# Editing a minibinder against a Chitinophaga DUF4488 protein

A tryptophan in a target loop lies against two helices of an 83-residue minibinder. The target, a DUF4488 domain-containing protein from Chitinophaga, also pairs one of its strands with the binder's first strand. All structures here are computed, and every outcome is a prediction drawn from them, not a measurement.

Target sequence: MKGKTSNGFSEDEKAAGMVLYQTSDGSAVIVYQFSFILADGIAGAFPAMIKLTGMNMKRLFLGMTFFLSLVCSDIFAQQTKPARQLREGTHNFTLQWISWDKPGKVQIKKQQDGTFTVKGEQRGNDGDFVTIDGTLTVVTFAEMTFTGKIQTRYANINKGEVCDKTGTYHFLAKGARKYWRLQEMDNCEGNNVVDYVDIYF

Starting binder: MSEGFLIIIVKKDGTIIVLAFVDDDGEPNYVLLAVASMKREELKEVFNILKEVAKKTKDEELKKALLAIMQLLMDKAQEEEDD

A model of the two together, with the target as the first chain:
Amino acid sequence: MKGKTSNGFSEDEKAAGMVLYQTSDGSAVIVYQFSFILADGIAGAFPAMIKLTGMNMKRLFLGMTFFLSLVCSDIFAQQTKPARQLREGTHNFTLQWISWDKPGKVQIKKQQDGTFTVKGEQRGNDGDFVTIDGTLTVVTFAEMTFTGKIQTRYANINKGEVCDKTGTYHFLAKGARKYWRLQEMDNCEGNNVVDYVDIYF
Amino acid sequence: MSEGFLIIIVKKDGTIIVLAFVDDDGEPNYVLLAVASMKREELKEVFNILKEVAKKTKDEELKKALLAIMQLLMDKAQEEEDD
Repeated sequence: MKGKTSNGFSEDEKAAGMVLYQTSDGSAVIVYQFSFILADGIAGAFPAMIKLTGMNMKRLFLGMTFFLSLVCSDIFAQQTKPARQLREGTHNFTLQWISWDKPGKVQIKKQQDGTFTVKGEQRGNDGDFVTIDGTLTVVTFAEMTFTGKIQTRYANINKGEVCDKTGTYHFLAKGARKYWRLQEMDNCEGNNVVDYVDIYF
Repeated sequence: MSEGFLIIIVKKDGTIIVLAFVDDDGEPNYVLLAVASMKREELKEVFNILKEVAKKTKDEELKKALLAIMQLLMDKAQEEEDD
């Protein structure tokens, strides 16, 4: 192991299934790979006990919070809101894989036939990006149909290759959210990897 | 037989975050501990730390686990926005 890793992190310390990483913010990350067998009649191995406790609480908490939030928002939204219209101009535009703080931008312009053009991008480090270029048709404020091209690229997904969506797709705003989310979320990677592509109000 | 990763993050300020990802053959599994109580800023910090590890690692099974954890962090962050 004492080879010449001139810039080497000990991702190369692979003794006994343990690897150490250091990140640019000064954090150390220790990764240990483990195996265990659940034995009948015992509460299970330590990892199994942790799994059940964390998963049960998280799922129960998520379900309750989500349900309560949806009920309150829908009731108020249905009662008295004036019709809200799609604003022309610059909107924040994000692929959540890229950045949670540094959004991209799209320009939305109304056309004479009542549809809207939309064009923009978000770019991140390592050549990561999302782009959109096409036409939005407003069904309701919460629901838009998009026709055109959306491309996503994230270095750790789809072998770093571009995932292209060209066609007709749907953007929905749900509940109290302040964005429309692309509903055709599957990434070209497969394996239930999805892209959260959002246009903010 | 279950296999998995224990991921221990030691932040510069001394904070320790422990994540466990368990893969039951053919079925996705979940990160335990602390995620349910994390606020958006903590979720973002962990997300960015795992992003760097996924970029650096050559272990494809670890990379898949990191991406799965990062998706869970994104899902939890959405719940915080819905409040």

That tryptophan is Trp100. Each round edits the template, meaning the best binder so far, and is judged against it.

## Round 1: p.Lys12Ile

Binder Lys12, in a loop, grazes target Asp25, Gly26 and Ser27. Is p.Lys12Ile worth synthesizing for tighter binding?

Prediction: No, it probably binds worse. Ile12 makes no lasting contact, the binder shifts, and backbone hydrogen bonds to target Phe34 and Phe36 disappear. A branched, hydrophobic side chain may suit this loop poorly.

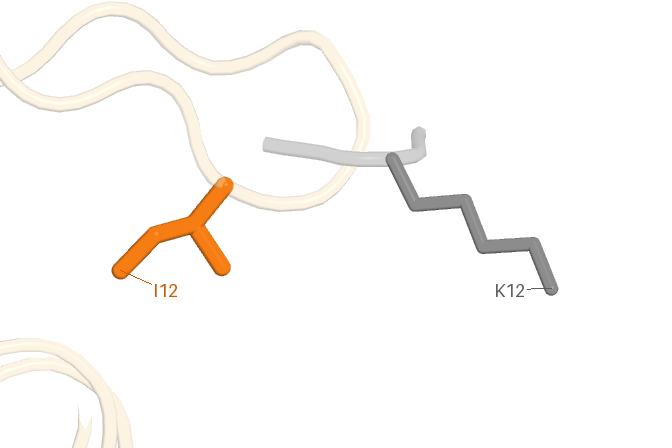
p.Lys12Ile, with the old binder overlaid on the new pose, the old side chain gray and the new orange; target residues, otherwise blue, are too distant to draw. Only one of the repeated predictions is pictured each time, with dashes for its possible hydrogen bonds; the text follows the consensus of the predictions, so the two can differ.

## Round 2: p.Gly26Glu and p.Glu81Asp

Binder Gly26, in a loop, has no steady partner, while Glu81 in helix 3 brushes target Tyr179 and Tyr200. Suppose both edits are present: is the binder poorer?

Prediction: No, a better one, and it becomes the template. Glu26 stays unengaged, but Asp81 rests against Tyr179 and hydrogen-bonds to it. The shorter acid may position its carboxylate better, though neither edit is tested alone.

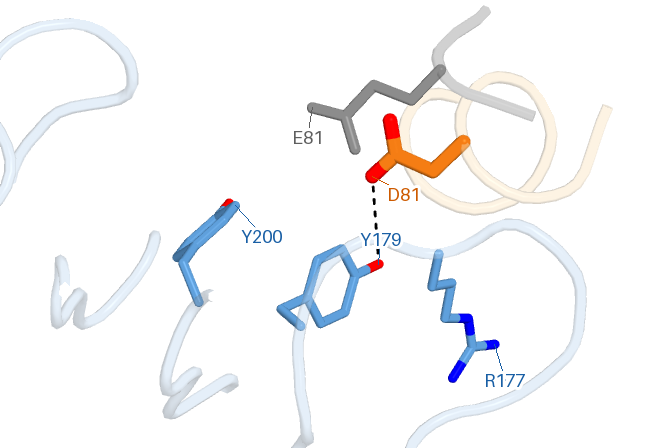
p.Glu81Asp with target Arg177, Tyr179 and Tyr200.

## Round 3: p.Lys44Leu and p.Met70Phe

Binder Lys44 in helix 2 lies against target Trp100 and forms a salt bridge with Asp101. Binder Met70 in helix 3 meets target Trp97. Do these edits give the target a stronger partner?

Prediction: No, a far weaker one. Neither new residue holds a contact, and the pose moves. Leucine cannot form the salt bridge, and a rigid ring may not fit where methionine does; either could be responsible.

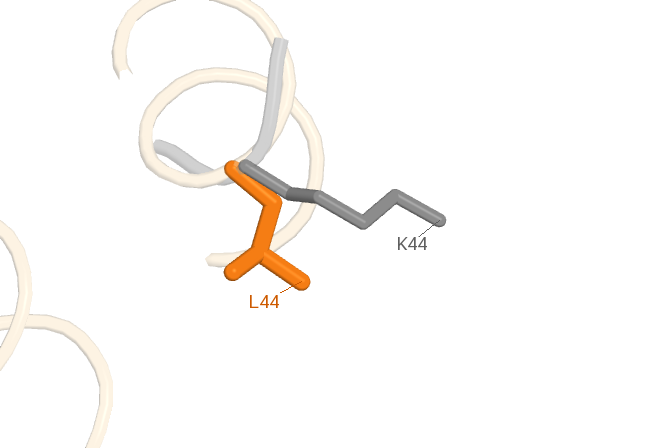
p.Lys44Leu, with the old binder overlaid on the new pose and no target residue near enough to draw.

## Round 4: p.Ala36Gln and p.Asp81Phe

Binder Ala36 in helix 1 has no steady partner; Asp81 hydrogen-bonds to target Tyr179. What is the verdict on this pair?

Prediction: Detrimental. Gln36 finds no partner, and Phe81 only skims Tyr179. Losing the carboxylate is a plausible cause, although binder Gln78 picks up a bond to that tyrosine.

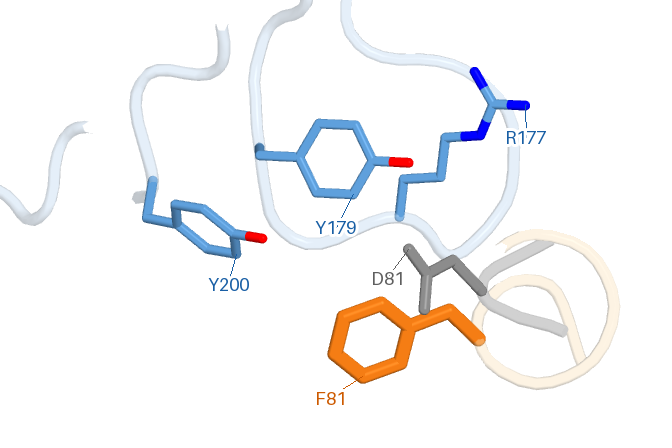
p.Asp81Phe with target Arg177, Tyr179 and Tyr200.

## Round 5: p.Lys56Gln

Binder Lys56 in helix 2 leans on target Tyr21 and hydrogen-bonds to the Gln22 backbone. Does p.Lys56Gln improve, impair or maintain binding?

Prediction: It likely maintains it. Glutamine keeps both interactions, suggesting that the charge is dispensable.

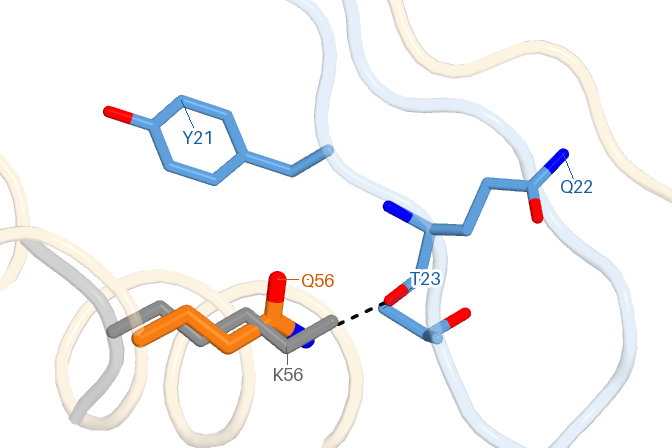
p.Lys56Gln with target Tyr21, Gln22 and Thr23.

## Round 6: p.Lys12Gly

Binder Lys12 lightly touches the target from Asp25 to Ser27. Is p.Lys12Gly worth making for tighter binding?

Prediction: Probably not; binding looks unchanged. Glycine still grazes target Gly26 and Ser27. Round 1's setback therefore seems to come from adding isoleucine rather than removing lysine.

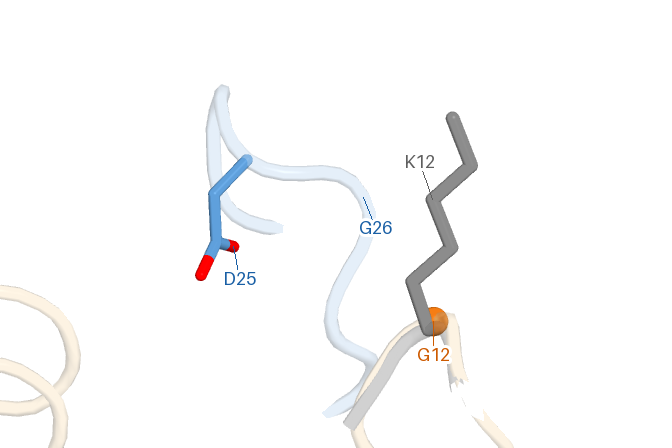
p.Lys12Gly with target Asp25 and Gly26.

## Round 7: p.Asp83Gln

Asp83, the binder's last residue, has no steady target contact. Would p.Asp83Gln make a poorer binder?

Prediction: No, a better one, which becomes the template. Gln83 only brushes target Ala176, but binder Asp81 and Asp82 gain backbone hydrogen bonds to target Arg177 and Ala176, respectively. Removing a charge from this acidic tail may help it settle.

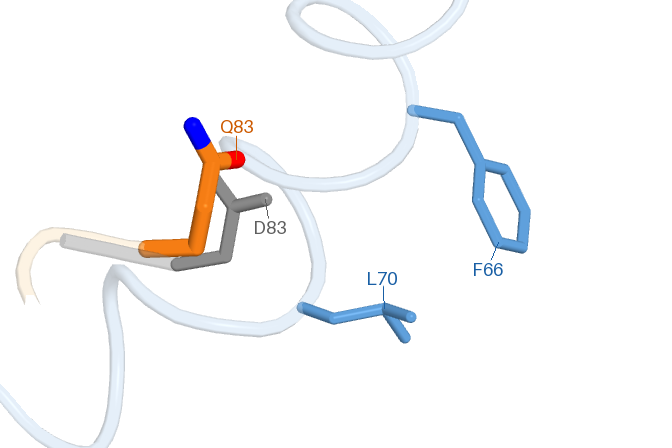
p.Asp83Gln with target Phe66 and Leu70.

## Round 8: p.Val10Phe and p.Lys56Gln

Binder Val10 in strand 1 pairs its backbone with target Ala28, while Lys56 meets target Tyr21 and Gln22. Does the target gain a stronger partner?

Prediction: No, an equivalent one. Phe10 keeps the pairing and adds contact with target Ala28 and Ile30, and Gln56 preserves lysine's interactions. Some tail contacts lapse, perhaps offsetting any gain.

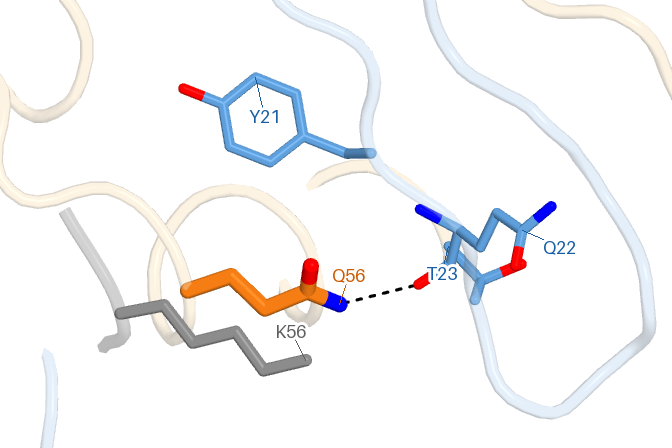
p.Lys56Gln with target Tyr21, Gln22 and Thr23.

## Round 9: p.Arg40Tyr and p.Asp59Asn

Binder Arg40 in helix 2 skims target Gln96 and Trp100; Asp59, in a loop, skims target Gln33. What is the verdict?

Prediction: Detrimental. Tyr40 settles against Trp100 and Asn59 hydrogen-bonds to Gln33, but helix 3 loses bonds to target Arg181 and Ala176, and Asp81 loses its bond to Tyr179. Those distant losses may outweigh the local gains.

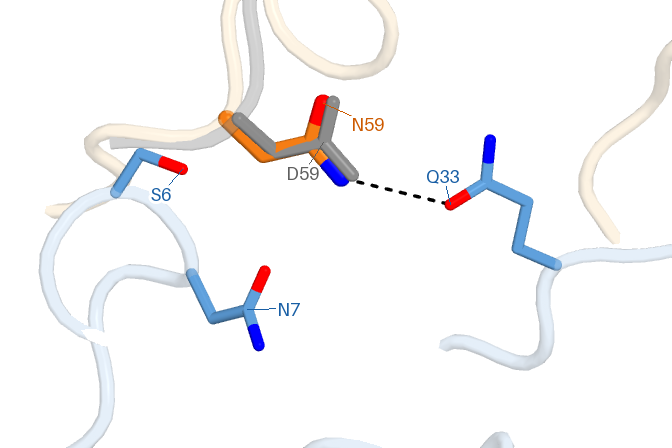
p.Asp59Asn with target Ser6, Asn7 and Gln33.

## Round 10: p.Leu33Asp and p.Met74Lys

Binder Leu33 in helix 1 grazes target Thr53. Binder Met74 in helix 3 nestles among target Gln96, Trp97 and Tyr196. Is binding improved, impaired or maintained?

Prediction: Likely impaired, and severely. Asp33 has no partner, Lys74 trades Trp97 for Trp100, and the shifted binder loses Asp81's bonds. Burying charge among aromatic rings is probably costly, though Asp33 could also disturb the binder's fold.

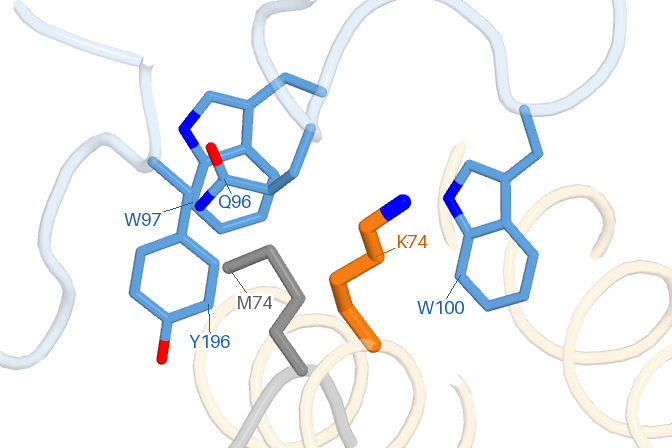
p.Met74Lys with target Gln96, Trp97, Trp100 and Tyr196.

## Round 11: p.Met1Gln

Binder Met1 rests on target Phe36. Is p.Met1Gln worth synthesizing for a tighter grip?

Prediction: Probably not; binding looks the same. Gln1 lets go of the target, so this terminal contact seems to contribute little.

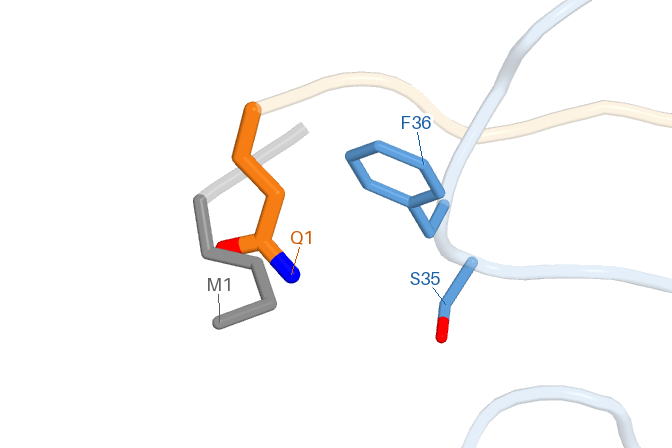
p.Met1Gln with target Ser35 and Phe36.

## Round 12: p.Phe5Leu and p.Asp81Phe

Binder Phe5 in strand 1 covers target Val31 and Gln33, while Asp81 holds target Arg177 and Tyr179. With both replaced, is the binder poorer?

Prediction: Yes, a poorer one. Leu5 reaches only Gln33, Phe81 disengages, and the pose shifts. The echo of round 4 casts suspicion on Phe81, without isolating it.

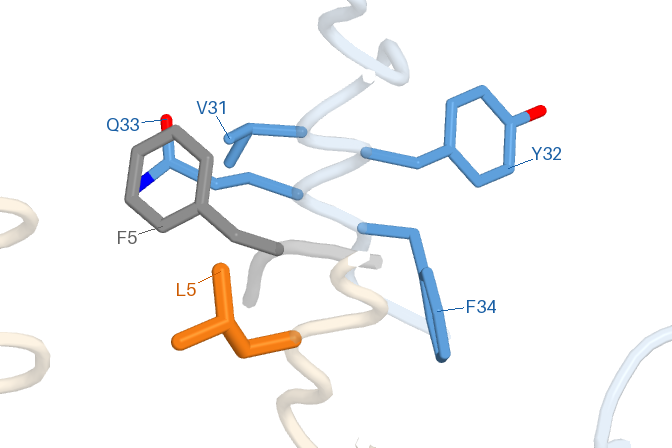
p.Phe5Leu with target Val31, Tyr32, Gln33 and Phe34.

## Round 13: p.Met1Gln and p.Ser2Gly

Binder Met1 and Ser2 both touch target Phe36, and Ser2 also pairs with its backbone. Do these edits make a stronger partner?

Prediction: No, an equivalent one. Gln1 meets target Ile37, and Gly2 keeps the backbone bond, which needs no side chain.

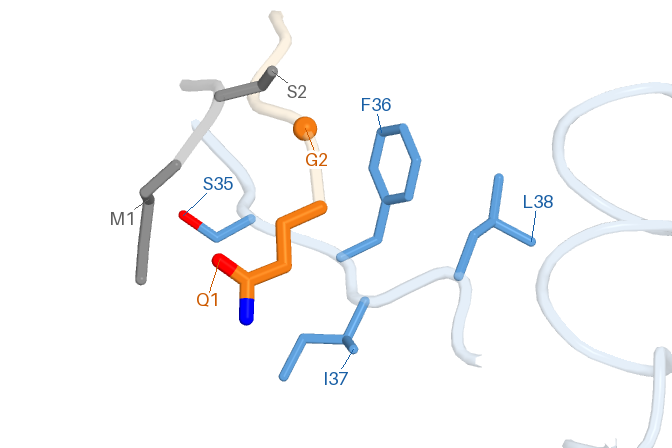
p.Ser2Gly and p.Met1Gln with target Ser35, Phe36, Ile37 and Leu38.

## Round 14: p.Val10Phe

Binder Val10 hydrogen-bonds through its backbone to target Ala28. What is the verdict on p.Val10Phe alone?

Prediction: Neutral. The bond survives, and the ring again reaches target Ala28 and Ile30. Extra hydrophobic surface here appears tolerated but unrewarded.

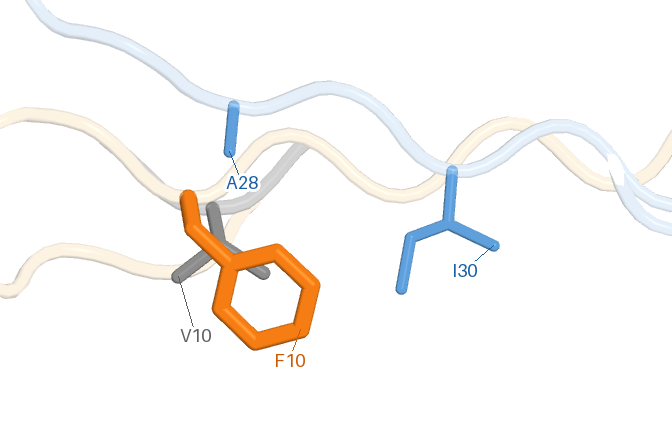
p.Val10Phe with target Ala28 and Ile30.

## Round 15: p.Arg40Tyr

Binder Arg40 makes glancing contact with target Gln96 and Trp100. Does p.Arg40Tyr alone improve, impair or maintain binding?

Prediction: It likely impairs it, by a large margin. Tyr40 lies against Trp100, while binder Asp81 loses contacts with target Arg177 and Tyr179. The ring may disturb the seating of helix 3. Round 9's milder loss hints that Asn59 partly compensates.

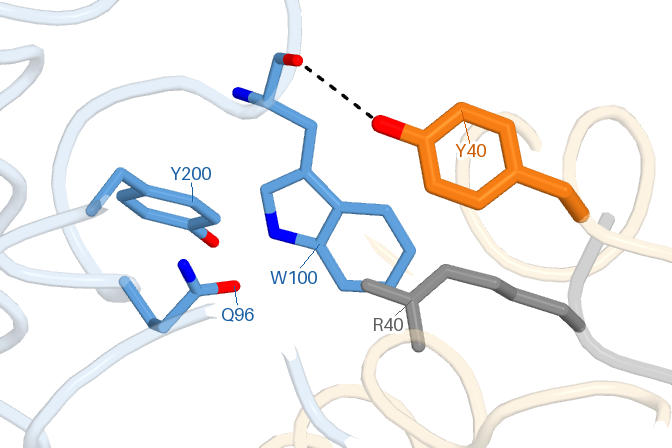
p.Arg40Tyr with target Gln96, Trp100 and Tyr200.

## Round 16: p.Met74Gln

Binder Met74 sits among target Gln96, Trp97 and Tyr196. Is p.Met74Gln worth making for tighter binding?

Prediction: No, it probably binds worse. Gln74 keeps the same neighbors, but the tail loses backbone bonds to target Ala176 and Arg177. As with lysine, a polar tip probably suits this aromatic pocket less well than methionine.

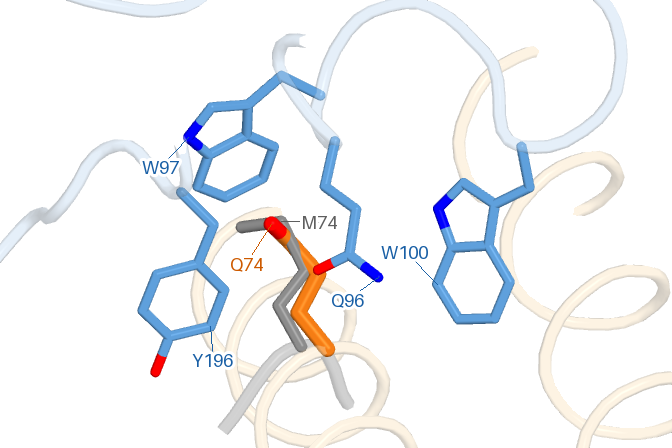
p.Met74Gln with target Gln96, Trp97, Trp100 and Tyr196.

## Round 17: p.Lys51Gln and p.Leu73Met

Binder Lys51 in helix 2 hydrogen-bonds to the backbone of target Trp97 and Ile98 and touches Tyr154. Binder Leu73 in helix 3 brushes target Trp100. Would these edits make a poorer binder?

Prediction: No, about as good as before, despite a shifted pose. Gln51 exchanges the Ile98 bond for one to Tyr154, apparently an even trade, and Met73 remains peripheral.

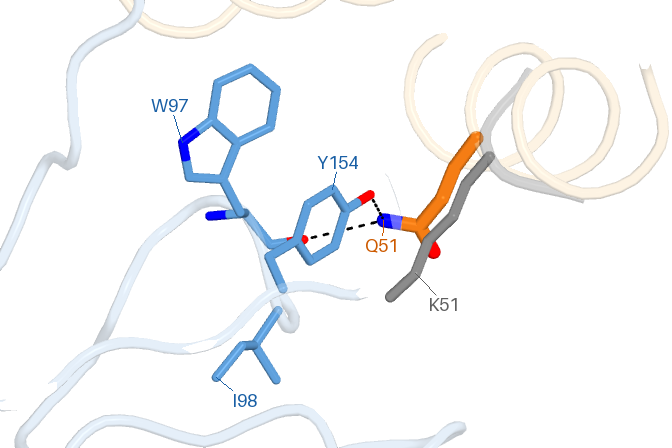
p.Lys51Gln with target Trp97, Ile98 and Tyr154.

## Round 18: p.Lys12Gln and p.Glu52Asp

In the template, Lys12 rests against target Gly26, and Glu52 in helix 2 touches target Thr23 and hydrogen-bonds to Ser24. Does the target get a stronger partner?

Prediction: No, an equivalent one. Gln12 still meets Gly26, and Asp52 keeps the bonds to Ser24, so either acid seems long enough.

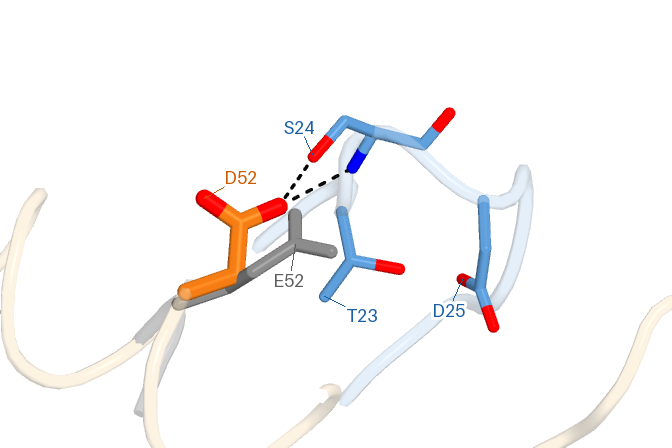
p.Glu52Asp with target Thr23, Ser24 and Asp25.

## What this target wants

The best design comes from round 7 and carries p.Gly26Glu, p.Glu81Asp and p.Asp83Gln. It is predicted to bind far better than the start, with a confidently modeled interface.

Final binder: MSEGFLIIIVKKDGTIIVLAFVDDDEEPNYVLLAVASMKREELKEVFNILKEVAKKTKDEELKKALLAIMQLLMDKAQEEDDQ

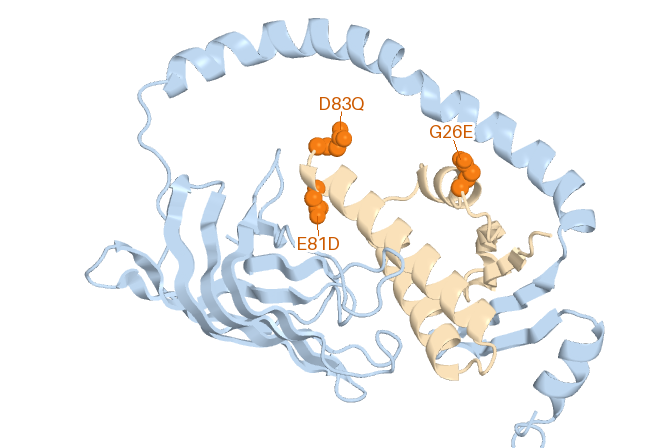
The final complex, target pale blue and binder pale orange, with side chains that differ from the start as orange spheres.

The predictions favor a binder whose positions 2 to 10 pair through the backbone with target Ala28 to Phe36. They also favor hydrophobic side chains against target Trp97 and Trp100, supplied by binder Leu43, Phe47, Leu67, Met70 and Met74. Polar anchors surround this patch: binder Lys44 reaches target Asp101, an acid at 52 reaches Ser24, and lysine or glutamine serves at 51 and 56. At the tail, the models prefer Asp81 beside target Tyr179 and Arg177, and neutral glutamine at 83.

The edits predicted to hurt on their own are isoleucine at binder position 12, tyrosine at 40 and glutamine at 74. Phenylalanine at 81, lysine at 74, and the paired replacement of Lys44 and Met70 also look best avoided, though they appear only in combinations.